An arginine projects from a loop of the target, a GP-PDE domain-containing protein from unclassified Chloroflexota, offering both a positive charge and a long stalk to pack against. Around it lie acidic loops and hydrophobic strands, the site addressed by a 75-residue minibinder.

Target sequence: MLLGGHRGNPAEYPENTLASFRSAIELGVDLIECDVHRSEDGRLPVIHDHLLDRTTNGSGLVRDHTMDELQRFDAGTWKDARFKDERIPSIDEVLALARGKVGVAIEIKNLPLPYSGIEELVVEAVRGAEMMRDVVVISFDHRCIKRIGELEPEILTGVLEASRPVDVLRVMDDADADVFCPHWASIEPQTAAELHAAGKMIGVWTVDDAFSLAWSRALPANAIYTNKPREIRP

Starting binder: MEISEIILKKNPELKPYYEKALEKAVEEYGEEALSSKKGKKVIVDVPIIRNGKEQVLRLKVFKEDGELVGILSAV

A model of the two together, with the target as the first chain:
Amino acid sequence: MLLGGHRGNPAEYPENTLASFRSAIELGVDLIECDVHRSEDGRLPVIHDHLLDRTTNGSGLVRDHTMDELQRFDAGTWKDARFKDERIPSIDEVLALARGKVGVAIEIKNLPLPYSGIEELVVEAVRGAEMMRDVVVISFDHRCIKRIGELEPEILTGVLEASRPVDVLRVMDDADADVFCPHWASIEPQTAAELHAAGKMIGVWTVDDAFSLAWSRALPANAIYTNKPREIRP
Amino acid sequence: MEISEIILKKNPELKPYYEKALEKAVEEYGEEALSSKKGKKVIVDVPIIRNGKEQVLRLKVFKEDGELVGILSAV
């Protein structure tokens, strides 16, 4: 199984920061996973929530700020005062950090209000970095995933799912997706065998304990995403 | 780093099947048809057995800058 650092190494560093990603890379992860929104000026900030309030000293909607405004917020002190110099990265900064070292899973946070043109912006950022084969684009917005694959067939795509679908292959085929990305508890070995027989990969989240790790091995999953890349080893 | 290279490095037993899938792509479609700029998928499936189970190695094959590039989409 491949090891993915979910938002980098959030157990030890502020999530979705360059310090978090740098730590995950240093720990020997295969992938870093990050979350993107669209800024007011059409840039791609790396942050999980639609709001600034939980992980920064700012407040309000991420989408209502320019990238320059977003990068002035302290994105580290919420975790610990020693991280006071951490900022919201751009996707370009995360891609530059990962290039030649690890793969990158990019989650598009396109719900509940889809960002106009975000699919093109993500594809252009990945092309500009020359990392089309280094990236998997994932989302809970399966329509967004279908569009990513249409724009750039060289980029791997994954559909995120928190529920147990009645027909998993239909979910995959409707999105033309390469990877099924379920919550670890929402998939069993029989469904994993069906996906693998249909030429699909499985990336499970969030694998943070011995039981979920053992379950992921029994599927088997192709990749795991963890908040604890120091402790959780495939 | 390319995700297909990471997969093959961790699963070296898949390398012969990966190479077979590239050869099959050339035999079935020819190198000219593999020179897709955008929007064409050339999908090649190679049946494999892993841990006593039937599985499919799936490869997306492209020709870029005179080289064959295979993207693993299943293992």

All structures and binding outcomes described here are computed predictions, not measurements.

At the start, the binder's first helix sets Ile3 among the target's Leu31, Val135, Val136 and Leu156. The binder's second and third strands stretch from that arginine, target Arg133, past target Asp178 to target His196. Each candidate alters the running best, initially this starting binder.

## Candidate 1: Ser73Lys

The Ser73Lys variant is predicted to be much better able to bind the target. Serine, on the binder's third strand, only rests against target Asp178. Lysine forms a salt bridge with it and also packs against target Leu156, so length and charge probably both help. Binder Lys60 gives up its own bridge to Asp178, and binder Lys41 switches from target Asp176 to Glu154. The change is carried forward.

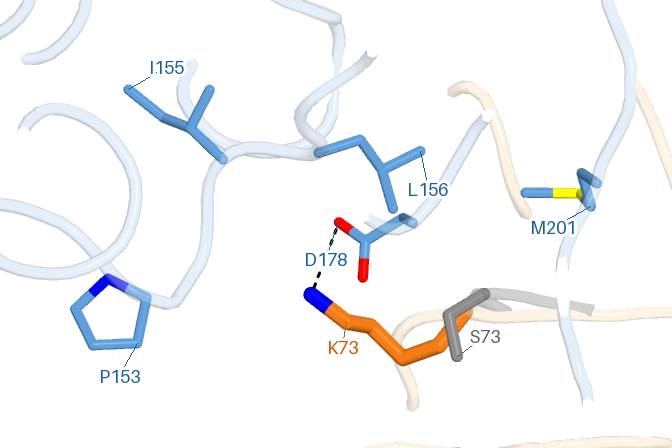
Ser73Lys near target Leu156 and Asp178, with the old side chain gray, the new one orange and target residues blue. Dashes in these pictures mark polar contacts in a single prediction; the discussion ignores those that don't recur across predictions.

## Candidate 2: Glu64Leu

With Glu64Leu in place, predicted binding is much weaker than for the running best. This second-strand glutamate forms a salt bridge with target Arg133, despite lying near the like charge of target Glu154. Leucine only grazes both, suggesting that the bridge outweighs the repulsion. Glu64 stays.

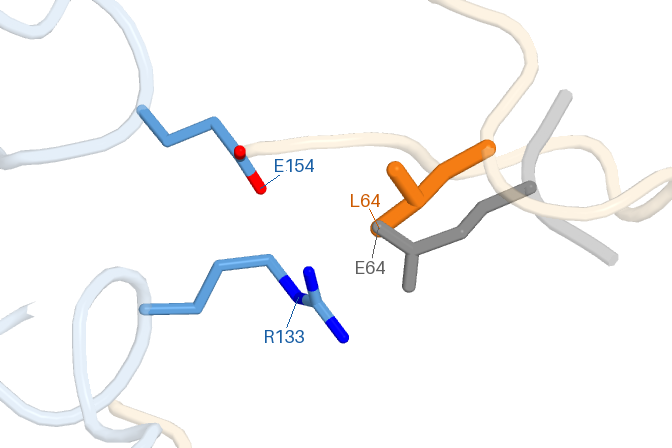
Glu64Leu beside target Arg133 and Glu154.

## Candidate 3: Lys60Gln

Relative to the running best, Lys60Gln makes the modelled interaction stronger. Both side chains hydrogen-bond from the second strand to the backbone of target Pro153, and binder Lys41 loses its bridge to target Glu154, so the contacts do not explain the gain. Gln60 joins Lys73 in the running best.

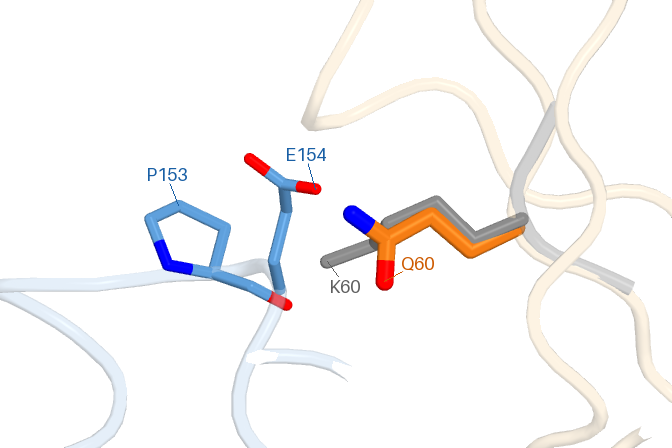
Lys60Gln beside target Pro153 and Glu154.

## Candidate 4: Lys73His

Lys73His is expected to leave the binder much less able to bind, and no reliable pose emerges. Histidine is shorter, stiffer and mostly uncharged, so it probably cannot replace lysine's salt bridge to target Asp178. Lys73 stays.

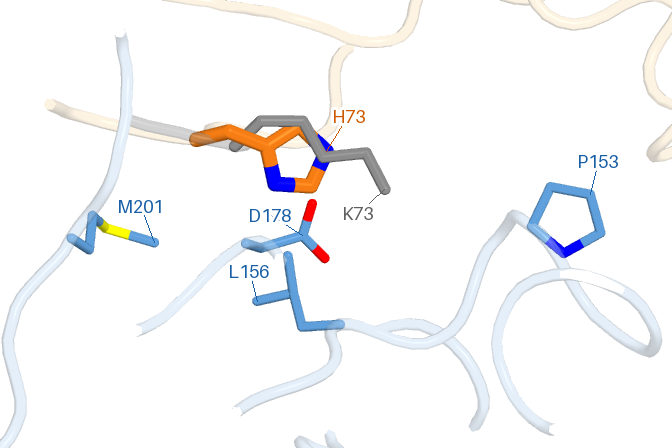
Lys73His laid onto the earlier pose, near target Leu156 and Asp178.

## Candidate 5: Lys53Val

With Lys53Val, computed binding is about the same as for the running best. This second-strand lysine merely brushes target Ala193, and valine makes no lasting contact. The position appears peripheral, and the change is dropped.

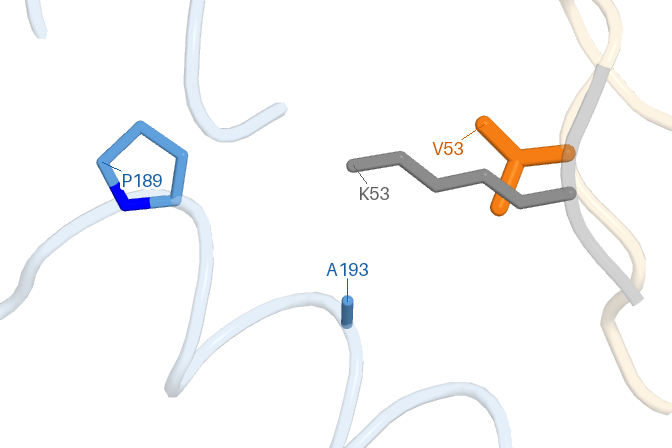
Lys53Val near target Pro189 and Ala193.

## Candidate 6: Lys10Arg

Lys10Arg makes the predicted interaction neither stronger nor weaker. Either residue forms a salt bridge from the first helix to target Asp30, although arginine loses lysine's packing there. The shared positive charge seems sufficient. Lys10 remains.

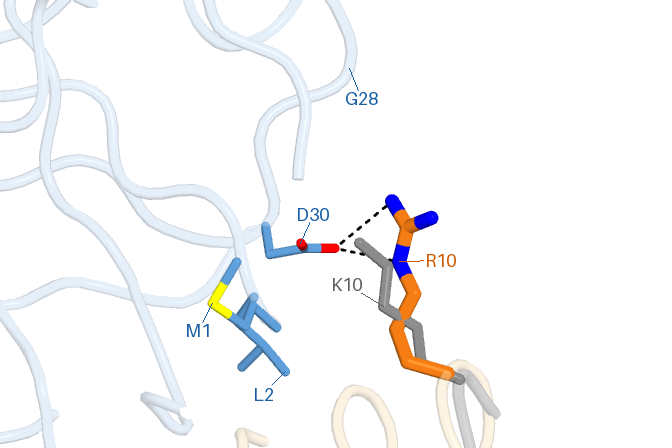
Lys10Arg beside target Asp30.

## Candidate 7: Ile3Phe, Asn51Tyr and Arg58Gly

The variant with Ile3Phe, Asn51Tyr and Arg58Gly is predicted to bind much less well, and its placement becomes uncertain. Phenylalanine may crowd the hydrophobic patch that Ile3 occupies. Asn51, in a binder loop, only skims target Pro220. Glycine removes Arg58's positive charge from beside target Lys200, but may loosen the second strand. No single change can be blamed, and none is kept.

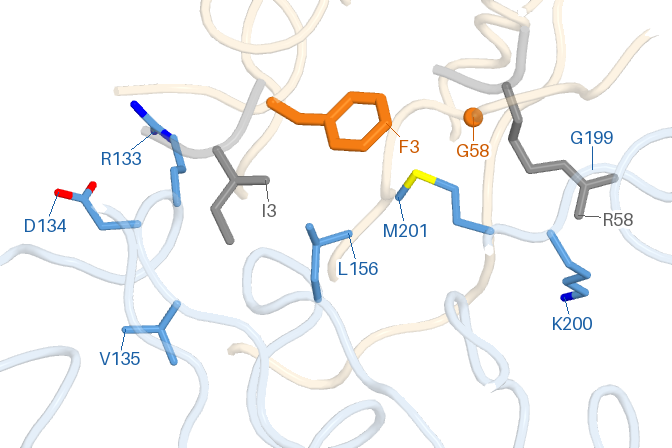
Ile3Phe and Arg58Gly laid onto the earlier pose, with target Val135, Leu156 and Lys200.

## Candidate 8: Glu54Ser, Gln55Trp and Glu67Lys

With Glu54Ser, Gln55Trp and Glu67Lys in place, predicted binding is stronger than for the running best. On the second strand, Gln55 packs against target His196, whereas tryptophan's broad ring covers both His196 and Pro220. Binder Val56 gains a backbone hydrogen bond with His196, and Lys73 regains contact with target Leu156.

Position 54 stays at the fringe near target Ala197, and position 67, on the third strand, makes no lasting contact either way. The added packing is a plausible cause, but replacing two glutamates also shifts the binder's charge, so the credit belongs to the set. All three are carried forward.

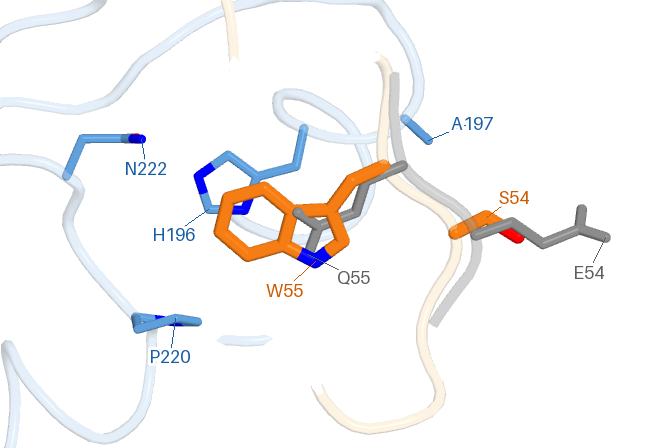
Gln55Trp and Glu54Ser near target His196, Ala197 and Pro220.

## Candidate 9: Trp55Tyr

Relative to the running best, Trp55Tyr leaves the modelled interaction about the same. The smaller ring keeps target His196 but loses Pro220, which suggests that the proline contact is dispensable. Trp55 remains.

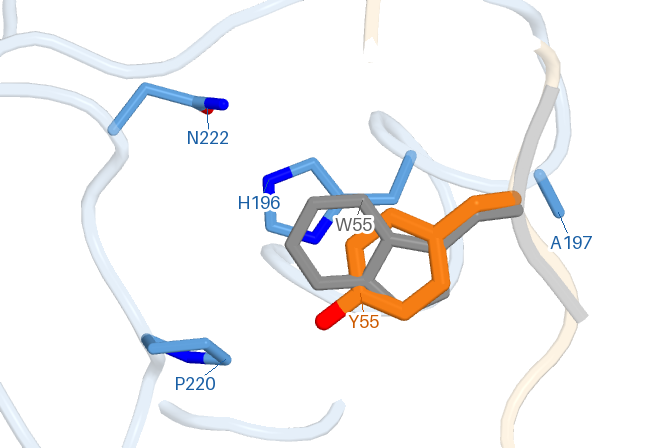
Trp55Tyr beside target His196 and Pro220.

## Candidate 10: Val56Ile

The Val56Ile variant is expected to be just as able to bind. Both second-strand residues pack on target Gly199 and hydrogen-bond to target His196 through the backbone, a bond that needs no particular side chain. Val56 remains.

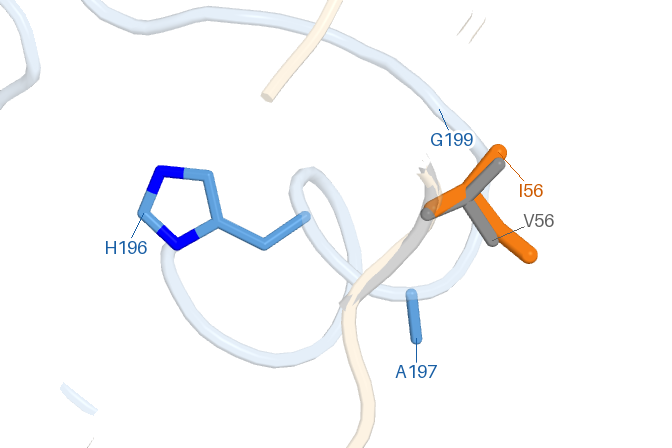
Val56Ile beside target His196 and Gly199.

## Candidate 11: Ile3Lys, Ile7Phe and Glu64Ser

With Ile3Lys, Ile7Phe and Glu64Ser together, predicted binding is much weaker, and the pose cannot be trusted. Lysine would bring a charge into Ile3's hydrophobic patch, phenylalanine adds bulk where Ile7 meets target Leu2, and serine lacks Glu64's charge for pairing with target Arg133. Any of these could be responsible. All are dropped.

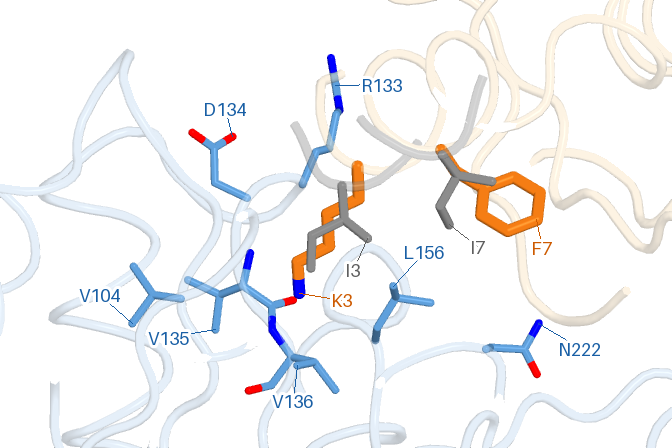
Ile3Lys and Ile7Phe laid onto the earlier pose, with target Val135, Val136 and Leu156.

## Candidate 12: Lys73Thr

Lys73Thr makes the computed interaction weaker. Threonine still packs against target Leu156 and Asp178, but loses the salt bridge and the hydrogen bond that lysine now makes to the backbone of target Pro153. Binder Lys40 also loses a bridge to target Glu154. Taken with serine and histidine, this points to the value of a long, positively charged side chain. Lys73 stays.

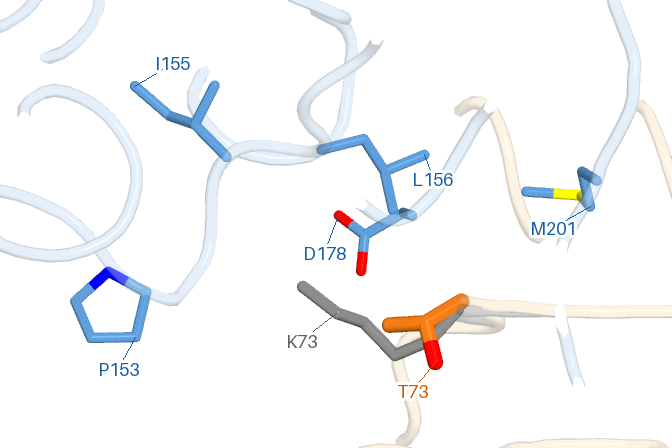
Lys73Thr among target Pro153, Leu156 and Asp178.

## Candidate 13: Ile7Gly

The Ile7Gly variant is predicted to be much less able to bind, with no dependable pose. Glycine removes the side chain that packs on target Leu2 and is also a poor helix former, so lost packing and a looser first helix may both contribute. Ile7 stays.

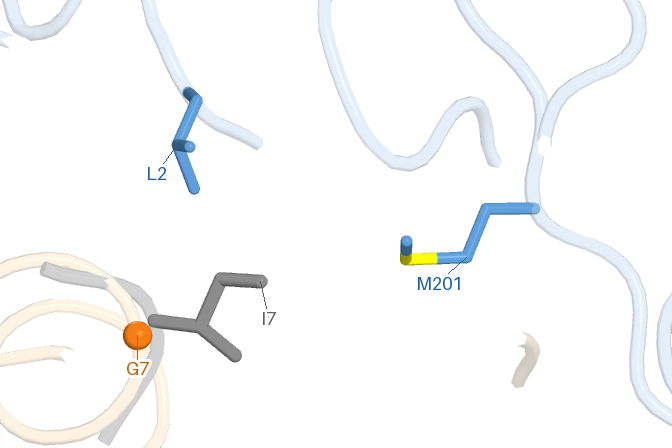
Ile7Gly laid onto the earlier pose, near target Leu2 and Met201.

## Candidate 14: Val69Trp

With Val69Trp, modelled binding is weaker than for the running best. Valine packs from the third strand against target Arg133, while tryptophan scarcely reaches it, perhaps because the large ring cannot settle in the same space. Binder Lys40 loses its bridge to target Glu154, though Lys41 gains one to target Asp176. Val69 stays.

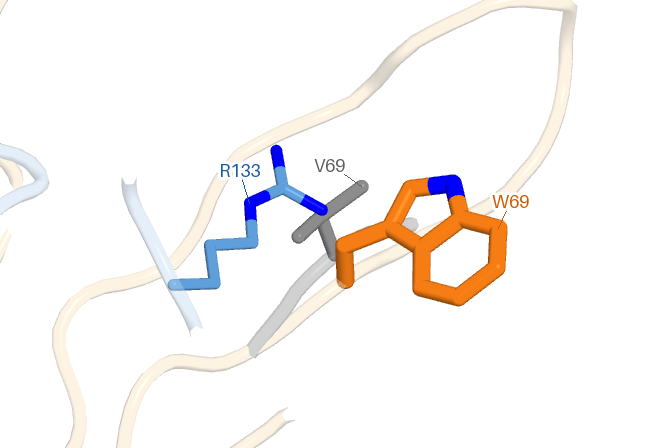
Val69Trp beside target Arg133.

## Candidate 15: Val56Leu

Val56Leu makes the predicted interaction neither stronger nor weaker. Leucine keeps the backbone bond to target His196 and the packing on Gly199, and adds contact with target Ala197 and Ala198. Extra surface here apparently contributes little. Val56 remains.

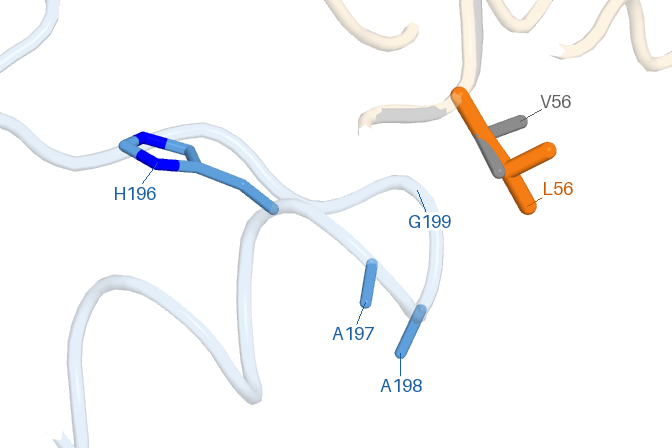
Val56Leu along target His196, Ala197, Ala198 and Gly199.

## Candidate 16: Ile6Val

Ile6Val is expected to leave the binder just as able to bind. Valine still packs from the first helix against target Leu2 and Asp30, so isoleucine's extra carbon seems unnecessary. The change is not adopted.

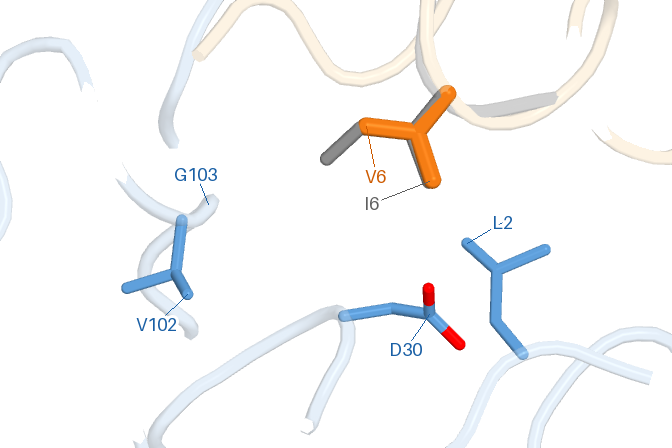
Ile6Val beside target Leu2 and Asp30.

## Candidate 17: Ala74Lys

With Ala74Lys in place, predicted binding is much weaker than for the running best. Alanine, on the third strand, packs against target Gly199 and Lys200. Lysine keeps these contacts and hydrogen-bonds to the backbone of target Ala198, but brings its charge close to Lys200.

Binder Val75 gains contacts with target Gly199 and Met201, while binder Trp55 loses target Pro220 and Val56 loses its backbone bond to target His196. Repulsion and added bulk probably shift this edge of the interface. Ala74 stays.

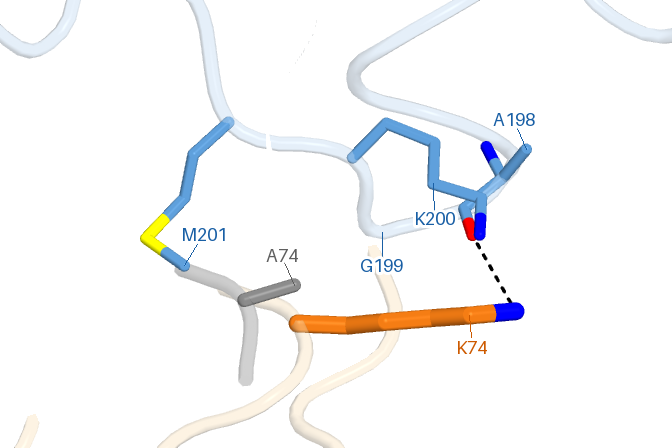
Ala74Lys beside target Ala198, Gly199 and Lys200.

## What the target favors

The best design overall is candidate 8, which carries Glu54Ser, Gln55Trp, Lys60Gln, Glu67Lys and Ser73Lys. It is predicted to bind much better than the starting binder, and its interface is modelled with confidence.

Final binder: MEISEIILKKNPELKPYYEKALEKAVEEYGEEALSSKKGKKVIVDVPIIRNGKSWVLRLQVFKEDGKLVGILKAV

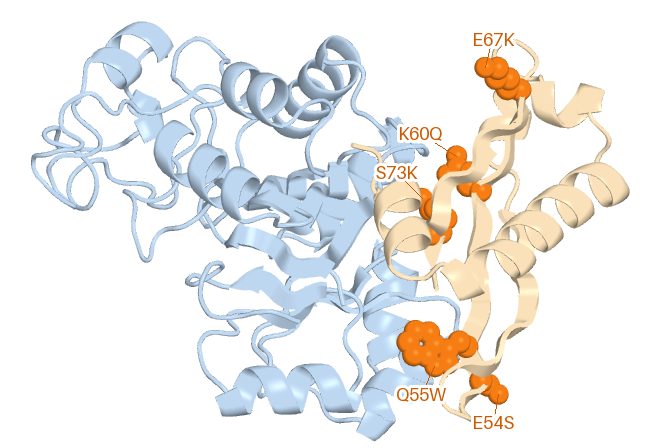
The final complex, with the target pale blue, the binder pale orange and side chains that differ from the start as orange spheres.

The predictions favor two charge pairs: binder Lys73 with target Asp178, and binder Glu64 with target Arg133. They also favor aliphatic residues on the first helix, with Ile7 against target Leu2 and Ile3 in the hydrophobic patch, although Ile3 is only ever changed alongside other residues. Compact side chains suit binder position 69 against target Arg133 and position 74 against target Lys200, and glutamine is preferred to lysine at 60.

Other binder positions are more forgiving. Tryptophan or tyrosine serves at 55, valine, isoleucine or leucine at 56, isoleucine or valine at 6, and lysine or arginine at 10. The predictions argue against shortening and neutralizing Lys73, removing the acid at 64, placing glycine at 7, putting a bulky ring at 69, or setting a long, positive side chain at 74 beside target Lys200.